Substitutions in a nanobody directed at a Methylobacterium DUF1330 protein

The binder covered a largely nonpolar helix face, the neighboring strands and an acidic loop on a DUF1330 domain-containing protein from an unclassified Methylobacterium. All structures and binding changes described here came from a computational model, and none was measured.

Target sequence: MSVYVLIDLDVHDPEVFAEYVAKVGPLIIQYGGKVVATDPEPELYEGDWAPSLVVVLEFETRAAVRAFYDAPEYQPIRAIRINSATSNGLIAVGR

Starting nanobody sequence: QVQLQESGGGLVQAGGSLRLSCAASGNTDSIDVMGWYRQAPGKEREFVAAIIGDRLLLYADSVKGRFTISRDNAKNTVYLQMNSLKPEDTAVYYCASLWNGYWGQGTQVTVSS

Computed backbone of the complex, before any changes:
Amino acid sequence: MSVYVLIDLDVHDPEVFAEYVAKVGPLIIQYGGKVVATDPEPELYEGDWAPSLVVVLEFETRAAVRAFYDAPEYQPIRAIRINSATSNGLIAVGR
Amino acid sequence: QVQLQESGGGLVQAGGSLRLSCAASGNTDSIDVMGWYRQAPGKEREFVAAIIGDRLLLYADSVKGRFTISRDNAKNTVYLQMNSLKPEDTAVYYCASLWNGYWGQGTQVTVSS
């Protein structure tokens, strides 16, 4: 059973954002997550959603997603993302 | 498991150029975000450049305009073209698959004045 985290990011400070990616990758793994897609040019088939960089993570449960998102060690890393990119959506999806 | 192998390092005079290569092999399920880091003696490893997919190129301010990251997906190889090298660029350069947490062994770049 899987829960997917979909993240739509507009990167405005690439150097700081790259620091975020390098720091968050190991932490995602530590909390049982896996990056399953990273797409800087997602293909729109219908609608007027205009995504920029779309990342998809996979976790086993919503509890695992919450544990990661609320982790004390994630908070300073999360601040790096917020300072370098705008999140136009960050949701967890699945059963 | 992914194995990353850097090559192309060496000794070069200030103002010179080098091209580093990073070949990925093994189970390359997710090498969407590849990057270069460097570590000078006594300093922390620092970000140099990353490429996301084929199109999003990210650079540290200290190397913008001098270094270019690129990739050849048919060869699973990432390159770092380093121009106008300075003594401050002296470091061990590491290739990384960032999401997966895999790192190469590193290649030494030494820039003499």

Numbering is sequential along each chain, without an antibody scheme, and residues belong to the binder unless assigned to the target. Each candidate was made from, and compared with, the working design, meaning the best one up to that point.

Candidate 1 had glutamate in place of Leu58 (CDR2) and methionine in place of Leu98 (CDR3). Both leucines lay on the target helix, the first against Pro14 and Ala18, the second against Val21 and Ala22. When the pair was introduced, predicted affinity fell. Glu58 kept only target Pro14, while Met98 shifted to target Ala18 and Val21. A charge probably suited this nonpolar patch poorly.

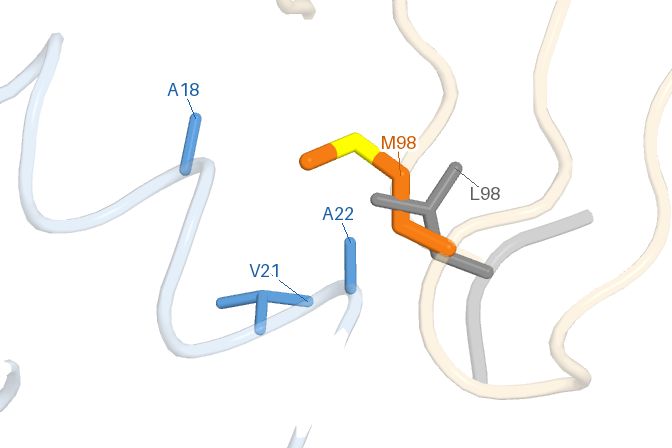
Methionine in place of Leu98 near target Ala18, Val21 and Ala22, with the old side chain gray, the new one orange and target residues blue. Only one of the repeated predictions is pictured each time, with dashes for its possible hydrogen bonds; the text counts only contacts that most of the models share.

Candidate 2 had asparagine in place of Leu58, which touched target Pro14 and Ala18, and phenylalanine in place of Asn100 (CDR3), which grazed target Ile29. The pair weakened the predicted interaction. No reliable binding arrangement emerged, so contacts could not explain the result, although a polar residue at 58 may again have been costly.

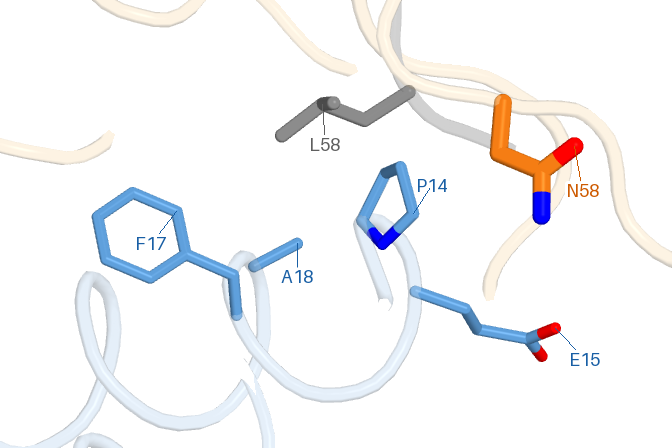
Asparagine in place of Leu58, with target Pro14, Glu15, Phe17 and Ala18.

Candidate 3 had asparagine in place of Ser30 (CDR1), which brushed target Val35, and arginine in place of Gly53 (CDR2), which had no consistent contact. The computed effect on binding was favorable, and this became the working design. Arg53 reached three target residues, hydrogen bonding to the Thr38 backbone, forming a salt bridge with Asp39 and resting on Pro40. Arg55 also gained target Pro40, while Asn30 still only brushed target Val35. A long, positive side chain plausibly suited the acidic loop, though neither substitution was tested alone.

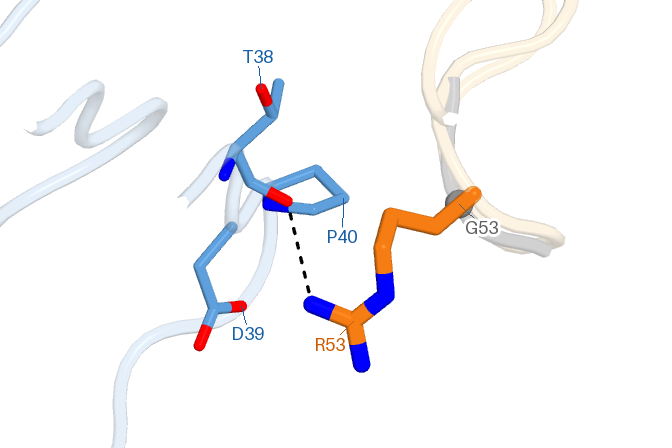
Arginine in place of Gly53, with target Thr38, Asp39 and Pro40.

Candidate 4 had glycine in place of Arg53, which engaged target Thr38, Asp39 and Pro40, and methionine in place of Leu98, then against target Ala18, Val21 and Ala22. These pushed predicted binding downward. Met98 preserved the leucine's contacts, but Gly53 held none and Arg55 left target Pro40, making loss of the arginine the likelier cause.

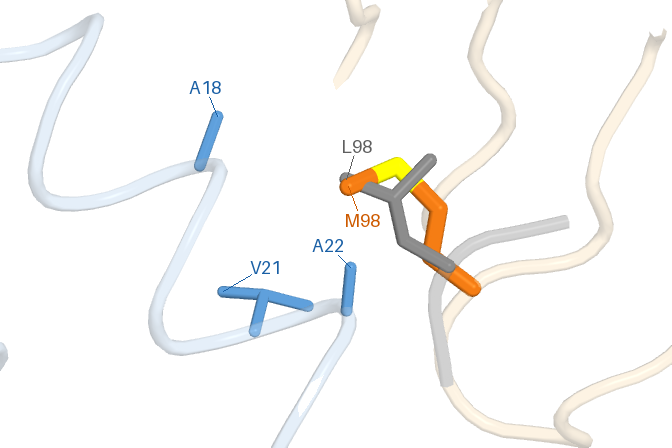
Methionine in place of Leu98, with target Ala18, Val21 and Ala22.

Candidate 5 had tyrosine in place of Asn30, at the edge of target Val35, and threonine in place of Val33 (CDR1), which lightly touched target Val21 and Thr38. With these applied, modelled binding went down sharply. Tyr30 found no stable partner, and Thr33 merely grazed target Thr38. Ile52 gained that threonine, but Asp32 lost it and Leu98 lost target Ala22. The added hydroxyl at 33 may have disturbed the surrounding packing.

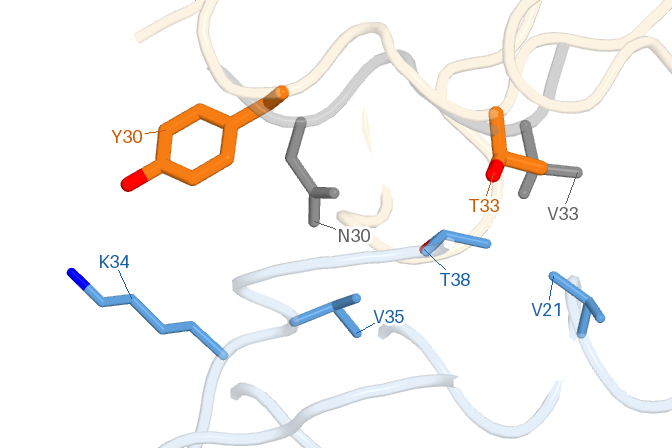
Threonine in place of Val33 and tyrosine in place of Asn30, with target Val21, Lys34, Val35 and Thr38.

Candidate 6 had aspartate in place of Asn30, beside target Val35, and glycine in place of Leu98, which covered target Ala18, Val21 and Ala22. When both were introduced, predicted affinity fell. Asp30 made no lasting contact, and Gly98 scarcely reached target Val21. New packing of Val33 on target Thr38 and Phe47 on target Pro14 apparently did not make up for uncovering the helix.

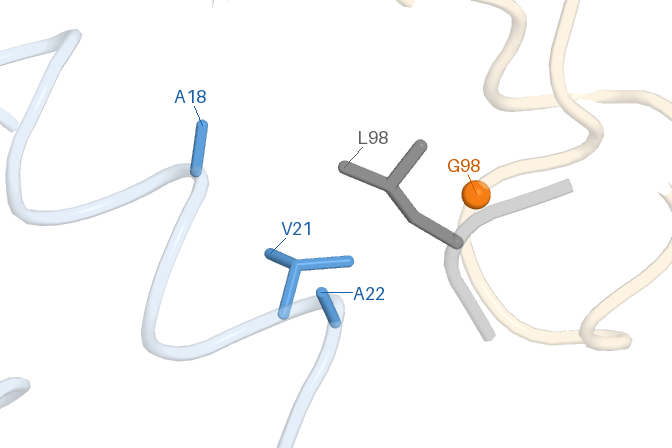
Glycine in place of Leu98, with target Ala18, Val21 and Ala22.

Candidate 7 had methionine in place of Leu98, against the same three helix residues, and aspartate in place of Asn100, then without a regular partner. The pair left the predicted interaction about the same and was not kept. Met98 retained target Ala18 and Val21, and Asp100 grazed target Ile29. Methionine, flexible and nonpolar, seemed an adequate stand-in for leucine.

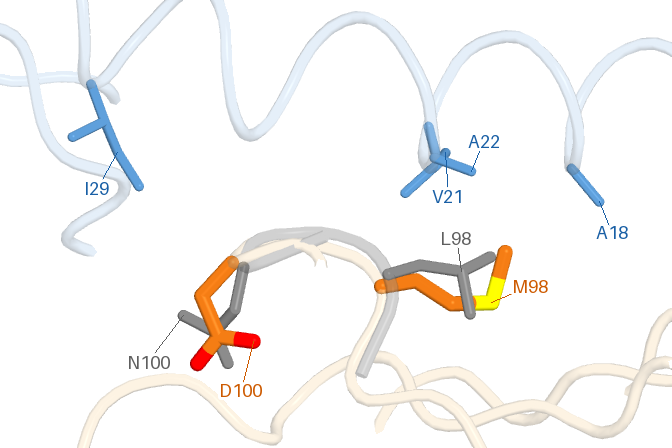
Methionine in place of Leu98 and aspartate in place of Asn100, with target Ala18, Val21, Ala22 and Ile29.

Candidate 8 had serine in place of Asn30, which skimmed target Val35, and alanine in place of Val33, which skimmed target Val21 and Thr38. The computed effect was strongly unfavorable. Neither new residue held a contact, and Ala60 lost target Glu15, although Ile52 gained target Thr38. Together with the threonine result, this suggested that valine's nonpolar bulk mattered more than its light contacts implied.

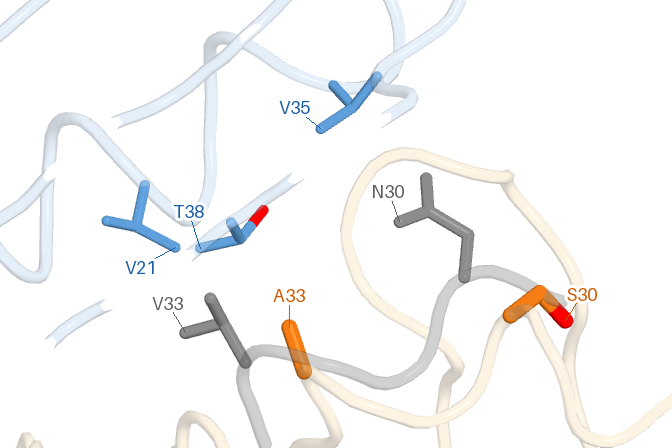
Alanine in place of Val33 and serine in place of Asn30, with target Val21, Val35 and Thr38.

Candidate 9 had arginine in place of Asp32 (CDR1), which lay against target Thr38, and tyrosine in place of Ile52 (CDR2), which lay against target Pro40 and Leu53. These pushed predicted binding far downward. The complex could not be modelled with confidence. Both side chains were larger than the originals, so crowding was a possible cause.

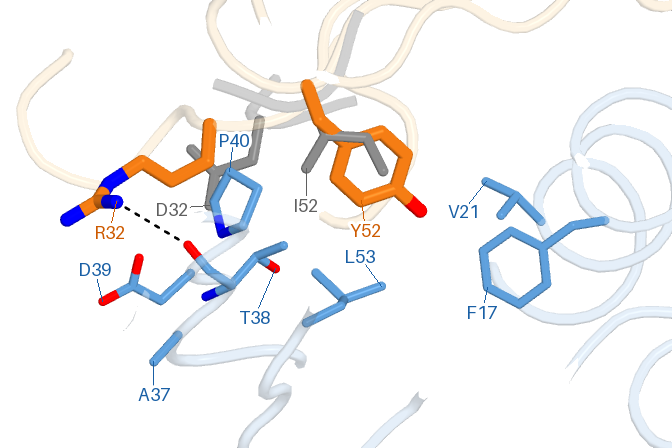
Tyrosine in place of Ile52 and arginine in place of Asp32, with target Phe17, Val21, Ala37, Thr38, Asp39, Pro40 and Leu53.

Candidate 10 had threonine in place of Asp32, next to target Thr38, and glutamine in place of Trp99 (CDR3). The tryptophan covered target Val21, Val24, Gly25, Val35 and Val55 and hydrogen bonded to target Thr38. With these applied, expected binding went down steeply. The binder's placement became uncertain, perhaps because polar glutamine was a poor partner for a cluster of valines.

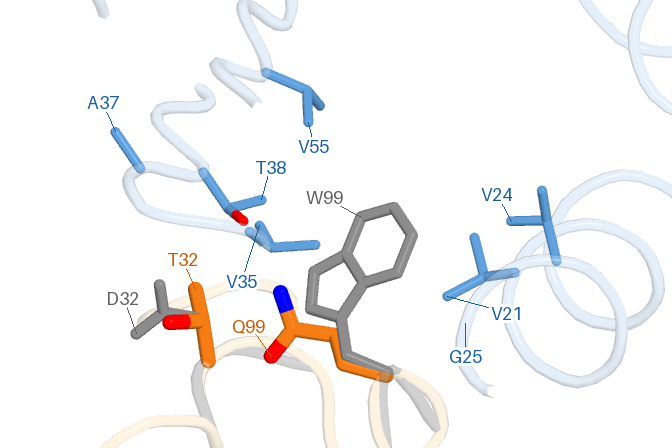
Glutamine in place of Trp99 and threonine in place of Asp32, laid onto the earlier design's pose, with target Val21, Val24, Gly25, Val35, Ala37, Thr38 and Val55.

Candidate 11 had serine in place of Asn30, bordering target Val35, and arginine in place of Trp99, which occupied that valine-rich patch. When the pair was introduced, predicted affinity fell greatly. Again no dependable arrangement was found. Burying a charge among valines would be costly and may have been responsible.

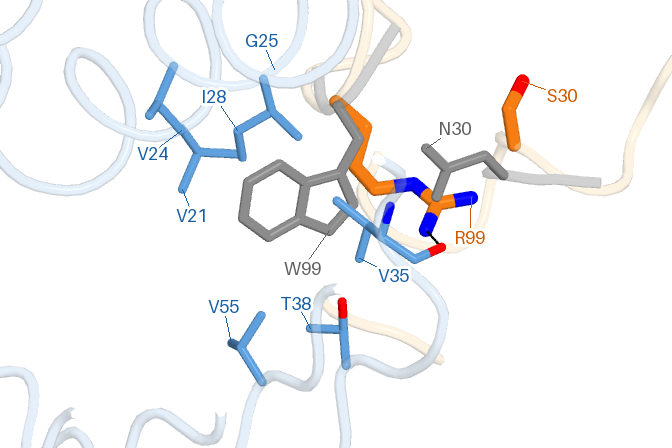
Arginine in place of Trp99 and serine in place of Asn30, with target Val21, Val24, Gly25, Ile28, Val35, Thr38 and Val55.

Candidate 12 had tyrosine in place of Asn30, near target Val35, and methionine in place of Tyr59 (CDR2), which brushed target Pro14 and Glu15. The pair weakened the modelled interaction. Tyr30 had no settled contact, and Met59 brushed only target Pro14. On the target, Thr38 exchanged Asp32 for Val33 and Ile52, Pro40 exchanged Arg53 for Leu57, and Leu53 lost Ile52. This reshuffling offered no single explanation.

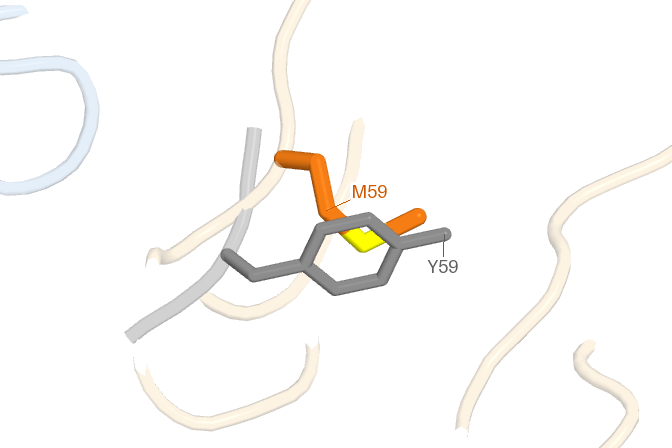
Methionine in place of Tyr59, with no target residue close enough to be drawn.

Candidate 13 had serine in place of Arg55 and methionine in place of Leu56, both in CDR2. Both original residues touched target Pro40, and the arginine formed a salt bridge with target Glu41. The predicted effect was favorable, and this became the working design. Ser55 rested against target Glu41, while Met56 reached target Leu53 as well as Pro40. The wider nonpolar contact may have outweighed a dispensable salt bridge.

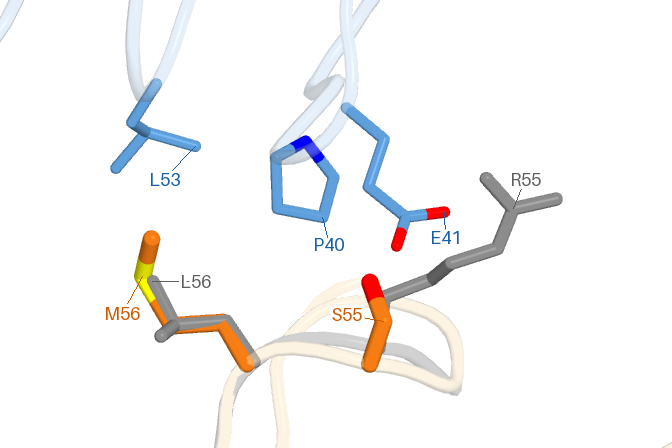
Serine in place of Arg55 and methionine in place of Leu56, with target Pro40, Glu41 and Leu53.

Candidate 14 had serine in place of Asp32, against target Thr38, and tyrosine in place of Leu98, against target Ala18, Val21 and Ala22. These pushed computed binding downward. Ser32 hydrogen bonded to target Thr38, but Tyr98 kept only target Val21. A rigid ring probably followed the helix surface less well than an aliphatic chain.

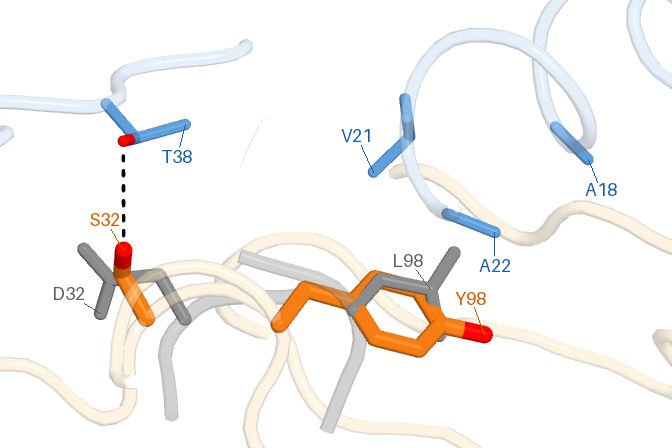
Tyrosine in place of Leu98 and serine in place of Asp32, with target Ala18, Val21, Ala22 and Thr38.

Candidate 15 had isoleucine in place of Asn30, at the margin of target Val35, and glycine in place of Arg53, which engaged target Thr38, Asp39 and Pro40. With these applied, predicted binding went down. Ile30 made no persistent contact, and Gly53 only grazed target Pro40, again suggesting that the arginine contributed.

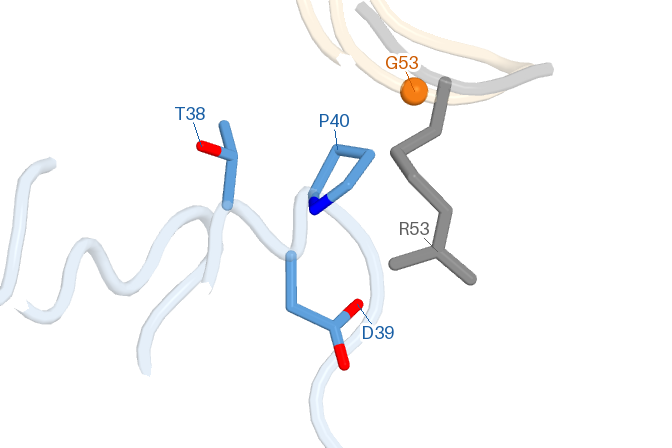
Glycine in place of Arg53, with target Thr38, Asp39 and Pro40.

Candidate 16 had proline in place of Leu57 (CDR2), which had no regular contact, and leucine in place of Trp99, which spanned the valine-rich patch and hydrogen bonded to target Thr38. When both were introduced, predicted affinity rose, and this became the working design. Pro57 remained without a partner and Leu99 touched only target Val21, but Val33 gained target Val21 and Leu58 gained target Ala18. Leucine, unlike glutamine or arginine, kept the site nonpolar and may have let its neighbors settle closer. Proline may also have stiffened CDR2.

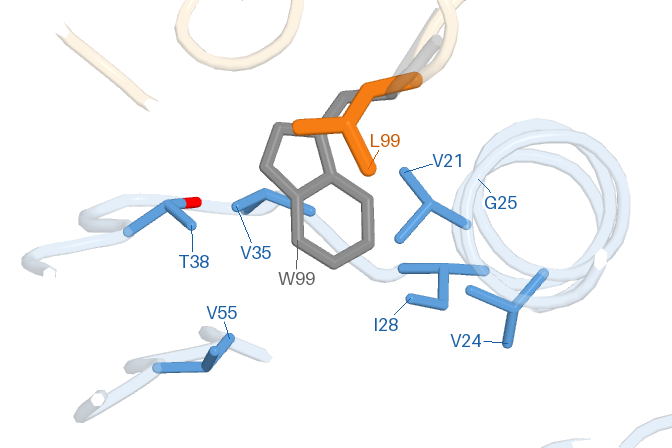
Leucine in place of Trp99, with target Val21, Val24, Gly25, Ile28, Val35, Thr38 and Val55.

Candidate 17 had tyrosine in place of Asp32, against target Thr38, and phenylalanine in place of Leu58, against target Pro14 and Ala18. The pair greatly weakened the predicted interaction. Tyr32 stretched along target Val35 through Thr38 and hydrogen bonded to the backbone of target Val36. Phe58 touched target Val11, Pro14 and Phe17, while Asp61 lost its backbone hydrogen bond with target Glu15. Despite their broader contacts, the rings may have forced a poorer overall fit.

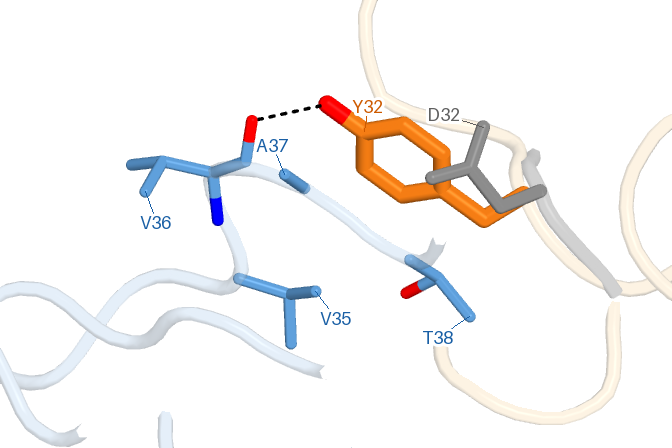
Tyrosine in place of Asp32, with target Val35, Val36, Ala37 and Thr38.

The best design overall was candidate 16, carrying Asn30, Arg53, Ser55, Met56, Pro57 and Leu99. It had a confidently modelled interface and was predicted to bind far better than the starting nanobody.

Final sequence: QVQLQESGGGLVQAGGSLRLSCAASGNTDNIDVMGWYRQAPGKEREFVAAIIRDSMPLYADSVKGRFTISRDNAKNTVYLQMNSLKPEDTAVYYCASLLNGYWGQGTQVTVSS

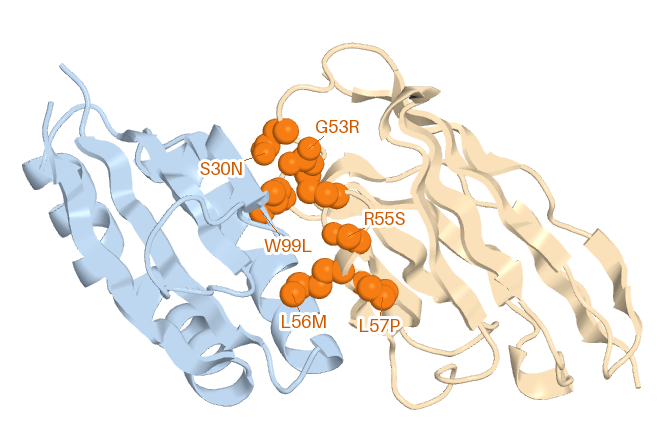
The whole final complex, with the target pale blue, the binder pale orange and side chains differing from the start as orange spheres.

Along the target helix, the predictions favored medium-sized aliphatic side chains: Leu58 on target Pro14 and Ala18, Val33 and Leu99 on target Val21, and Leu98 on target Ala22, with methionine apparently tolerated at 98. The framework added Phe47 against target Glu15 and Ala18, and a backbone hydrogen bond between Asp61 and target Glu15, despite their like charges. Around target Pro40 and Leu53, the predictions favored nonpolar Ile52 and Met56, flanked by Asp32 on target Thr38 and a small Ser55 on target Glu41. Arginine was preferred to glycine at 53, although the final model retained only its packing on target Pro40.

The predictions disfavored candidates with polar or charged residues at 58 or 99, a smaller or more polar residue at 33, glycine at 98, any tested replacement of Asp32, or aromatic rings at 52, 58 or 98. Because substitutions came in pairs, these preferences remained inferences, but they pointed to close nonpolar fit over sheer size or breadth of contact.